Scientist: What is the most distinctive residue of this site on elongation factor Tu from Lachnospiraceae?

Colleague: A tyrosine on a short helix, flanked by loops, with a valine-bearing strand nearby. The binder facing it is a nanobody. The complexes are models, and every binding outcome is predicted from them, not measured.

Scientist: Here is the target: MGLFSFFKKSRPLDGTYQRDRSRTEDISFDNAVYGTAETFRFVVEDIFSITGRGTVVTGKVAAGAVVVGDTVMLRRRDGSGREVLITGIEMFRRMLNSAKKGDNVGLLLRGVDRAEVSRGDILEQCD

And the starting nanobody: DVQLVESGGGLVQPGGSLRLSCAASESISRFSYMAWYRQGPGEQRELVAVIAGSGITAYADSVKGRFTISRDNAKNMVYLLMSNLRPEDTAVYYCNRNVNKPWGQGTQVTVSS

In silico complex, binder last:
């Protein structure tokens, strides 16, 4: 779990090519992602802060699915919450466009401070 | 609440073409994806095509090479260009951004000689 690419990006020799290579692999025709009625639920297991990028939470998708660009509800243990934007998903050192039930992933949350999130907090589909 | 209005369906002969439109009441640039679904008589609704916010697309095997999903963010429109239509493409077509969100009325496509 300590090998997420969010933390340790390889420096490309010329620093230019990243997004085009992952395009087709990151969006596949998947009914478990785009056709599921099950609402997204993810329990935060670990949290990391990445300078200049934001906060990554790791854990297993407990239900449903999530796609890069989704806004989800961060629900804290005290019952408070706010909407957060998922800007990246990583599994096994690969950047993905989606994650689904059973996947162990890191989720990059834009504009979320490390201090706002604790182990056991929930990310879930917005109402 | 996002309202979705599908249009462009109709009766067409096998081998024909139609362009379906999906008008959204909010900016579609905010959505991580949009998709077309269809439901044939007595069948469950099935996913047909997906377009991500990035513009990358994916298709069901049964329509690959014949259907093209596209989007126009400026007009808040998603399209499905259907070519070389077959009787098995007969269905009510729906667009949506998540199957958990309210559905529009759909647009009927009937392929019959």
């Amino acid at each position: 779990m300590g090998l997420f690419s969010f933390f340790k990006k390889s420096r490309p020799l010329d620093g230019t090519y990243q997004r085009d290579r992952s395009r087709t692999e990151d969006i596949s025709f998947d009914n478990a992602v785009y056709g599921t009625a099950e609402t997204f639920r993810f329990v935060v297991e670990d949290i990391f802060s990445i300078t200049g990028r934001g906060t990554v939470v790791t854990g297993k998708v407990a239900a449903g699915a999530v796609v890069v660009g989704d806004t989800v509800m961060l629900r804290r243990r005290d019952g408070s919450g706010r909407e957060v934007l998922i800007t990246g998903i990583e599994m096994f050192r690969r950047m993905l466009n989606s994650a689904k039930k059973g996947d162990n992933v890191g989720l990059l949350l834009r504009g979320v401070d490390r201090a706002e999130v604790s182990r056991g907090d929930i990310l879930e589909q917005c109402d | 609440d996002v309202q979705l209005v599908e249009s462009g369906g109709g009766l067409v002969q096998p081998g024909g073409s139609l362009r379906l439109s999906c008008a959204a009441s909010e900016s579609i640039s905010r959505f991580s994806y949009m998709a077309w679904y269809r439901q044939g008589p007595g069948e469950q609704r099935e996913l047909v095509a997906v377009i991500a916010g990035s513009g990358i697309t994916a298709y069901a095997d049964s329509v690959k090479g014949r259907f093209t999903i596209s989007r126009d963010n400026a007009k808040n429109m998603v399209y499905l260009l259907m070519s070389n239509l077959r009787p098995e493409d007969t269905a009510v077509y729906y667009c949506n951004r998540n199957v958990n969100k309210p559905w529009g009325q759909g647009t009927q496509v009937t392929v019959s000689s």

Numbering sequentially along each chain, without an antibody scheme, where does it sit?

Colleague: That tyrosine is target Y34, met by binder Y33, Y37, L47 and V50. CDR2 lies along target I27 and F29, CDR1 reaches target V67, G69 and D70, and CDR3 covers target G35 to A37 and Q125. Each step is compared with the baseline, the best design so far.

Scientist: Is predicted binding lower or higher after the binder mutations S32→F/V50→I?

Colleague: Far lower, and no reliable pose emerges. In CDR1, S32 rests against target V67, G69 and D70 and hydrogen-bonds to D70. Phenylalanine is much bulkier and has no hydroxyl to offer. Isoleucine also enlarges CDR2's V50, which touches target Y34. Crowding at either position could be responsible.

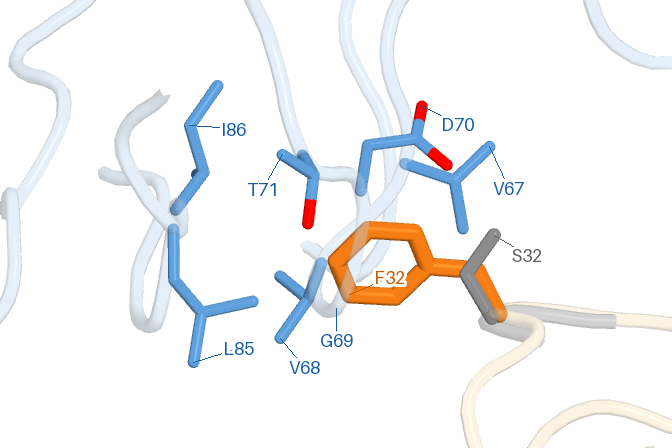
S32→F, overlaid on the earlier pose near target V67, G69 and D70, with the old side chain gray, the new one orange and target residues blue. In every panel, a dashed line is a polar contact in that particular model; the description keeps to bonds found in a majority of the models.

Scientist: Pick the word for predicted binding with S32→N/Y33→K: stronger or weaker?

Colleague: Much weaker, with the placement uncertain. Asparagine can still hydrogen-bond, but needs more room than serine beside target D70. Binder Y33, also in CDR1, lays its ring against target Y34 and V67, and a flexible, charged lysine is probably a poor substitute on that surface.

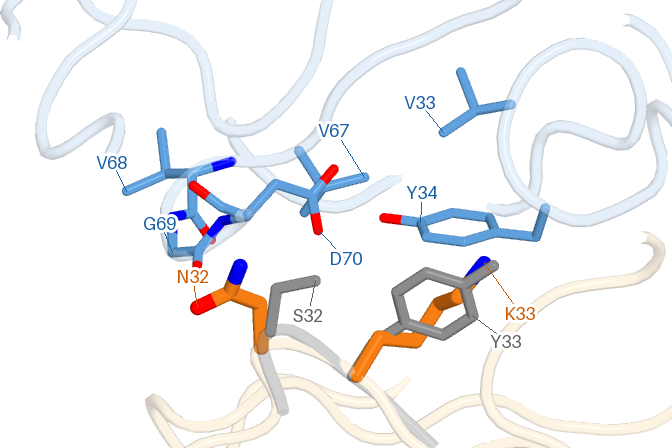
S32→N/Y33→K, overlaid on the earlier pose near target Y34, V67 and D70.

Scientist: I56→N/N98→S would impair predicted recognition of the target. True?

Colleague: Not true; recognition is predicted to improve. In CDR2, I56 only leans on target I27. Asparagine keeps that contact, adds target D26 and hydrogen-bonds to the backbone of T24 and E25. An amide suits the exposed backbone of a loop. In CDR3, N98 merely grazes target T36 and Q125, and serine makes no lasting contact. The new bonds are a plausible cause, though neither mutation is isolated. Both enter the baseline.

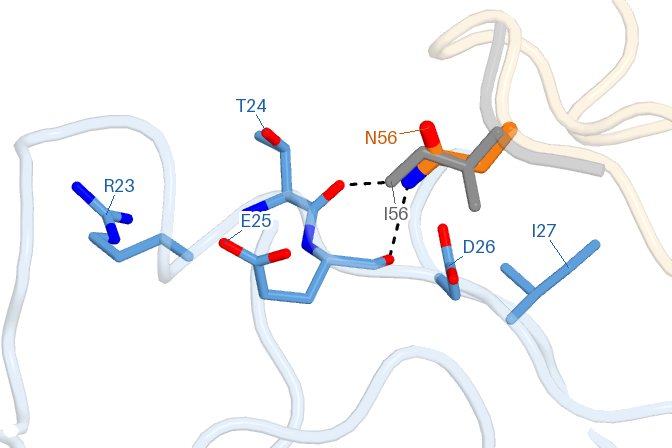
I56→N beside target T24, E25, D26 and I27.

Scientist: How is predicted binding affected by Y33→N/V99→I?

Colleague: Very negatively, and the model cannot settle on a pose. Asparagine is short and polar, unlikely to cover target Y34 and V67 as the ring does. In CDR3, V99 lies on target G35, T36 and A37. Isoleucine is the milder change, so I suspect the lost ring.

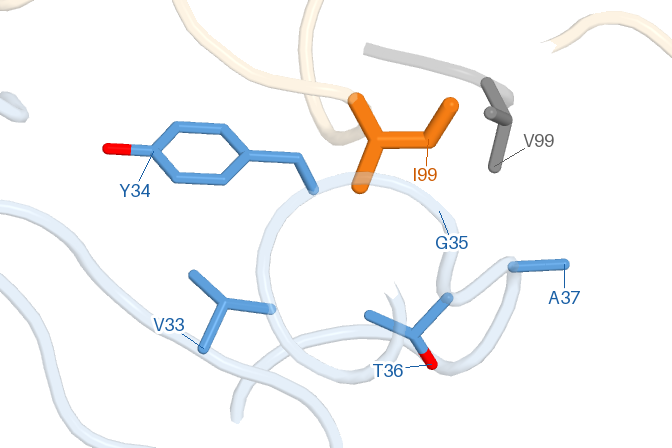
V99→I beside target G35, T36 and A37.

Scientist: Is Y33→R/K101→G expected to make the binder stick better?

Colleague: No, predicted binding is far worse, with no dependable pose. Arginine puts a charge where the ring meets target Y34 and V67. CDR3's K101 only brushes target Q125, C126 and D127, but glycine could loosen the loop and removes a positive charge near the target's acidic end.

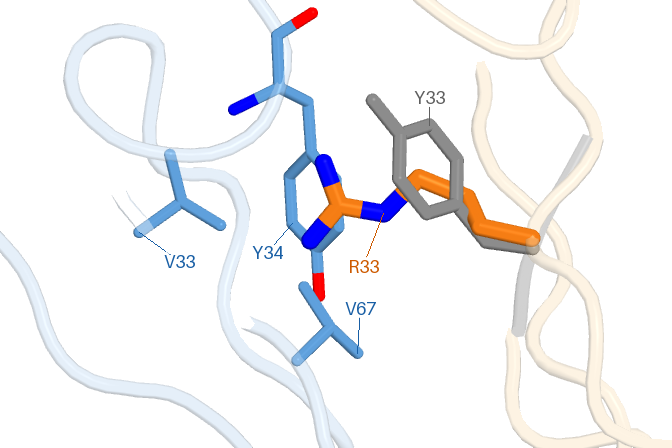
Y33→R, overlaid on the earlier pose near target V33, Y34 and V67.

Scientist: Does predicted binding go down or up after Y33→V/T57→I?

Colleague: Sharply down, and the placement is unreliable. CDR2's T57 hardly reaches target I27, so it has little contact to lose. Valine at binder position 33 is hydrophobic but small, which suggests that spanning target Y34 and V67 takes size and shape as well.

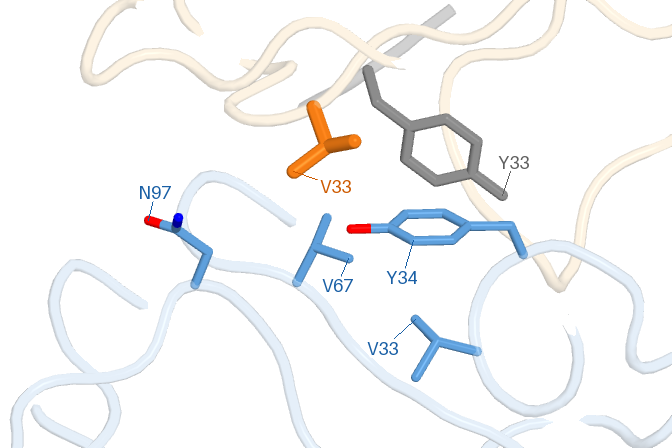
Y33→V beside target V33, Y34 and V67.

Scientist: Stronger or weaker, in the prediction, with N56→I/K101→G?

Colleague: Far weaker, without a trustworthy pose. Isoleucine's side chain cannot make N56's hydrogen bonds to the backbone of target T24 and E25. Yet the starting design docks with I56, so that seems an incomplete explanation. The glycine may matter more than K101's faint contacts suggest.

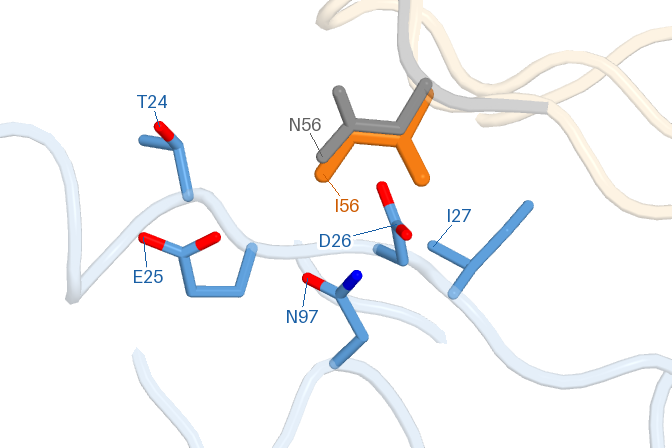
N56→I, overlaid on the earlier pose near target T24, E25, D26 and I27.

Scientist: Y33→L/Y59→N would hurt predicted recognition. True?

Colleague: True, it is predicted to suffer badly. The binder shifts, and L33 sits on target G35 and T36 instead of Y34 and V67. Binder S32 loses target V67 and G69, while framework Y37 trades its bond to the target's Y34 backbone for one to T36. Binder L47 and V50 pick up target V33 and A32, respectively. CDR2 position 59 only skims target F29 either way, so the likelier cause is that leucine cannot hold the ring's place.

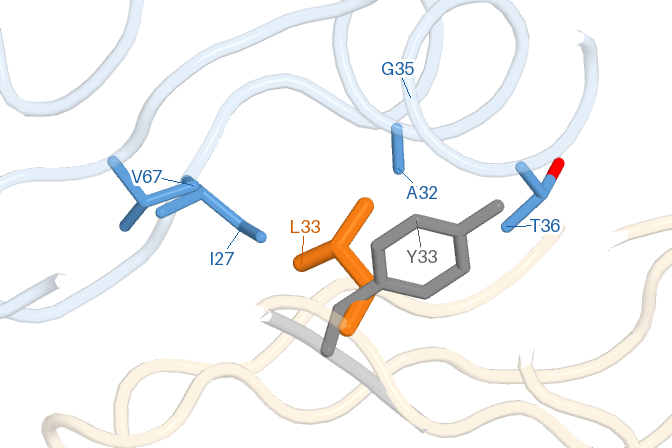
Y33→L, with the old binder overlaid on the new pose, near target G35, T36 and V67.

Scientist: What does V50→P/V99→D do to predicted binding?

Colleague: It harms it severely, and no convincing pose remains. Binder V50 now touches both target I27 and Y34, and proline could distort the strand carrying it. Aspartate at binder position 99 brings a charge against the uncharged target stretch G35 to A37, where shedding its water would probably be costly.

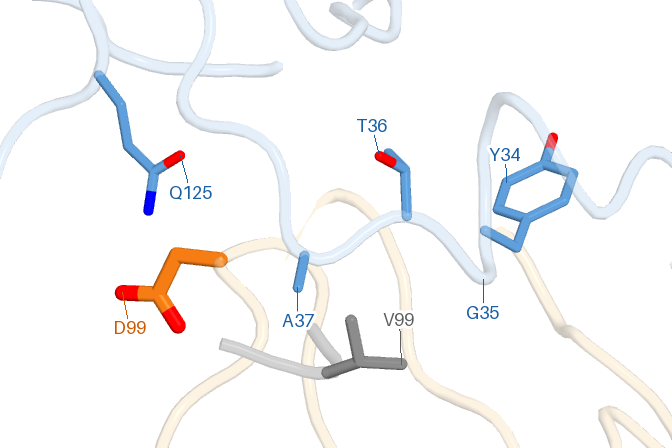
V99→D, overlaid on the earlier pose near target G35, T36 and A37.

Scientist: Would Y33→R/N56→I give a better predicted grip?

Colleague: No, a much worse one, in a shifted pose. R33 leaves target Y34 and V67 to hydrogen-bond with Q125 and the backbone of A65. I56 moves from the target's T24 to I27 loop onto V68, and binder S32 loses target V67, G69 and D70. Binder R97 and K101 gain contacts with target Q125 and D127, respectively, which apparently do not compensate.

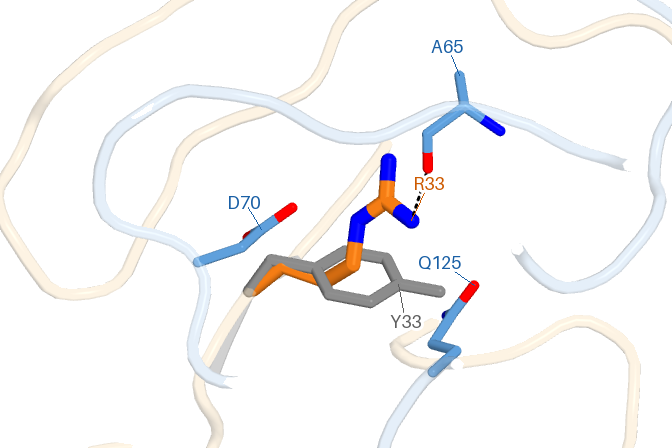
Y33→R, with the old binder overlaid on the new pose, near target A65, D70 and Q125.

Scientist: Is the binding prediction lower or higher for Y33→R/N56→V?

Colleague: Much lower, and the binder docks differently. R33 forms a salt bridge with target D70 and bonds to the backbone of A65. V56, lacking the amide that holds the target's T24 and E25 backbone, ends up against target N97. A salt bridge looks attractive, but here it comes at the expense of the baseline arrangement.

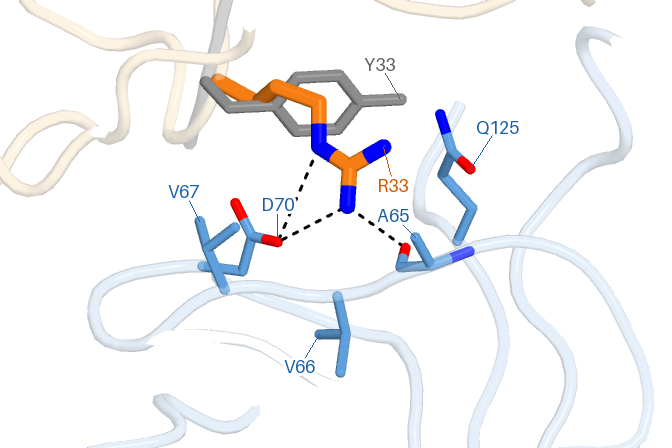
Y33→R, with the old binder overlaid on the new pose, near target A65, V67 and D70.

Scientist: Which word fits predicted binding with Y33→R/A58→T, stronger or weaker?

Colleague: Weaker, by a wide margin, with the pose in doubt. CDR2's A58 sits against target I27, S28 and F29, and threonine adds bulk and a hydroxyl there. Its effect is hard to read, because every variant with arginine replacing the ring on target Y34 and V67 fares badly.

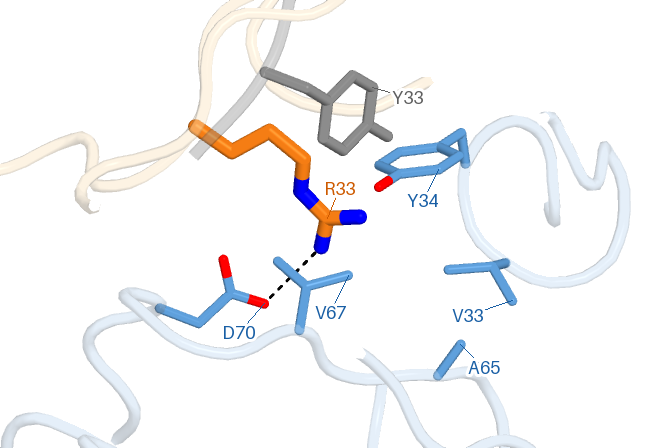
Y33→R near target Y34, V67 and D70.

Scientist: True or false: A58→T/V99→Y is expected to impair recognition.

Colleague: False; predicted recognition improves. T58 keeps alanine's contacts with target I27, S28 and F29 and adds a hydrogen bond to the F29 backbone. Y99 covers target G35, T36 and A37 as valine does, and their small side chains plausibly leave room for a broad ring. Next door, binder N100 gains a bond to the backbone of target E38. The credit cannot be divided, but threonine is evidently tolerated, which points to arginine in the previous step. Both mutations join the baseline.

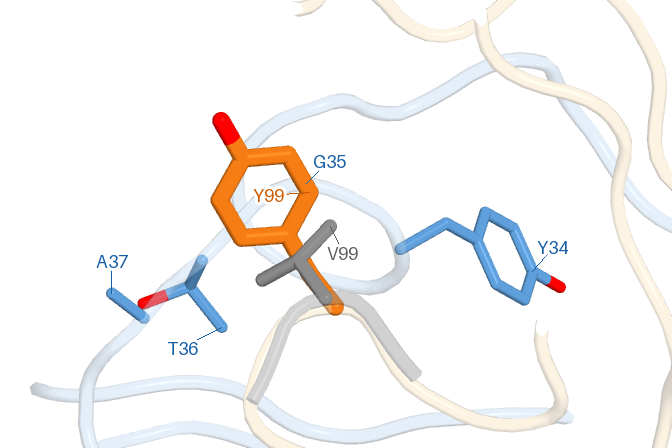
V99→Y beside target G35, T36 and A37.

Scientist: How does S32→M/S54→A affect predicted binding?

Colleague: Very badly, leaving no clear pose. CDR2's S54 has no persistent target contact, so suspicion falls on methionine, which cannot reproduce S32's bond to target D70. Like phenylalanine and asparagine, it may be too large for the spot beside target V67 and G69.

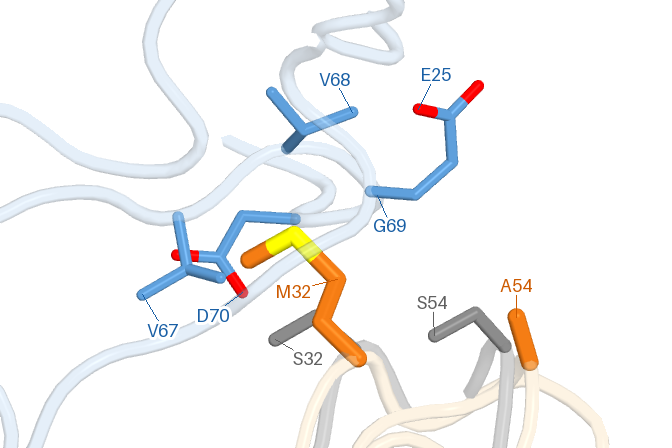
S32→M/S54→A, overlaid on the earlier pose near target E25, V67, G69 and D70.

Scientist: Does V50→A/Y59→F help the binder hold on, in the prediction?

Colleague: No, predicted binding falls steeply, and the docking is uncertain. Phenylalanine only removes a hydroxyl from a residue at the fringe of target F29. Alanine shortens the side chain touching target I27 and Y34, probably leaving a gap. With isoleucine and proline also appearing in poor variants, valine may be a close fit.

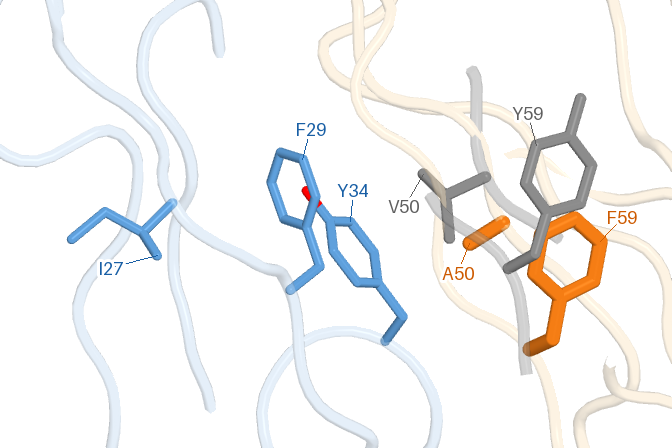
V50→A/Y59→F near target I27, F29 and Y34.

Scientist: Is predicted binding lower or higher following Y99→L/K101→R?

Colleague: Far lower, and the pose moves. L99 touches target Y34 in place of G35 to A37. In this baseline, K101 hydrogen-bonds to the backbone of target C126, whereas arginine only grazes Q125 and C126. Keeping the charge is apparently not enough, though either mutation could drive the shift.

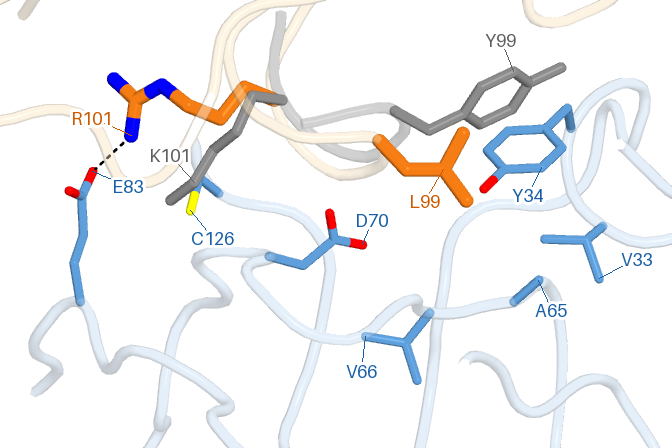
Y99→L/K101→R, with the old binder overlaid on the new pose, near target Y34 and C126.

Scientist: Which design comes out best overall?

Colleague: The one carrying I56→N/A58→T/N98→S/V99→Y. It is predicted to bind far better than the start, with a confidently modelled interface.

Its sequence is: DVQLVESGGGLVQPGGSLRLSCAASESISRFSYMAWYRQGPGEQRELVAVIAGSGNTTYADSVKGRFTISRDNAKNMVYLLMSNLRPEDTAVYYCNRSYNKPWGQGTQVTVSS

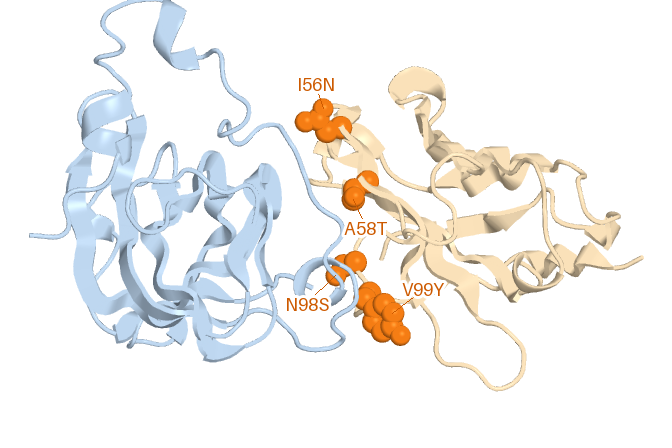
The final complex, with the target pale blue, the binder pale orange and side chains that differ from the start as orange spheres.

Scientist: So what does this target want from a binder?

Colleague: The predictions favor a snug, largely hydrophobic center: binder Y33's ring on target Y34 and V67, V50 against I27 and Y34, and framework L47 and A60 on F29. Small, polar S32 suits target D70, and a tyrosine at binder position 99 suits G35 to A37.

Around that, they favor polar side chains that reach target backbone: binder Y37 to Y34, N56 to E25, T58 to F29, N100 to E38 and K101 to C126.

Because mutations always come in pairs, each single preference is an inference. Still, the predictions argue against enlarging binder S32, replacing the Y33 ring with a charged or smaller side chain, resizing V50, putting aspartate or leucine at 99, or giving up N56 or K101.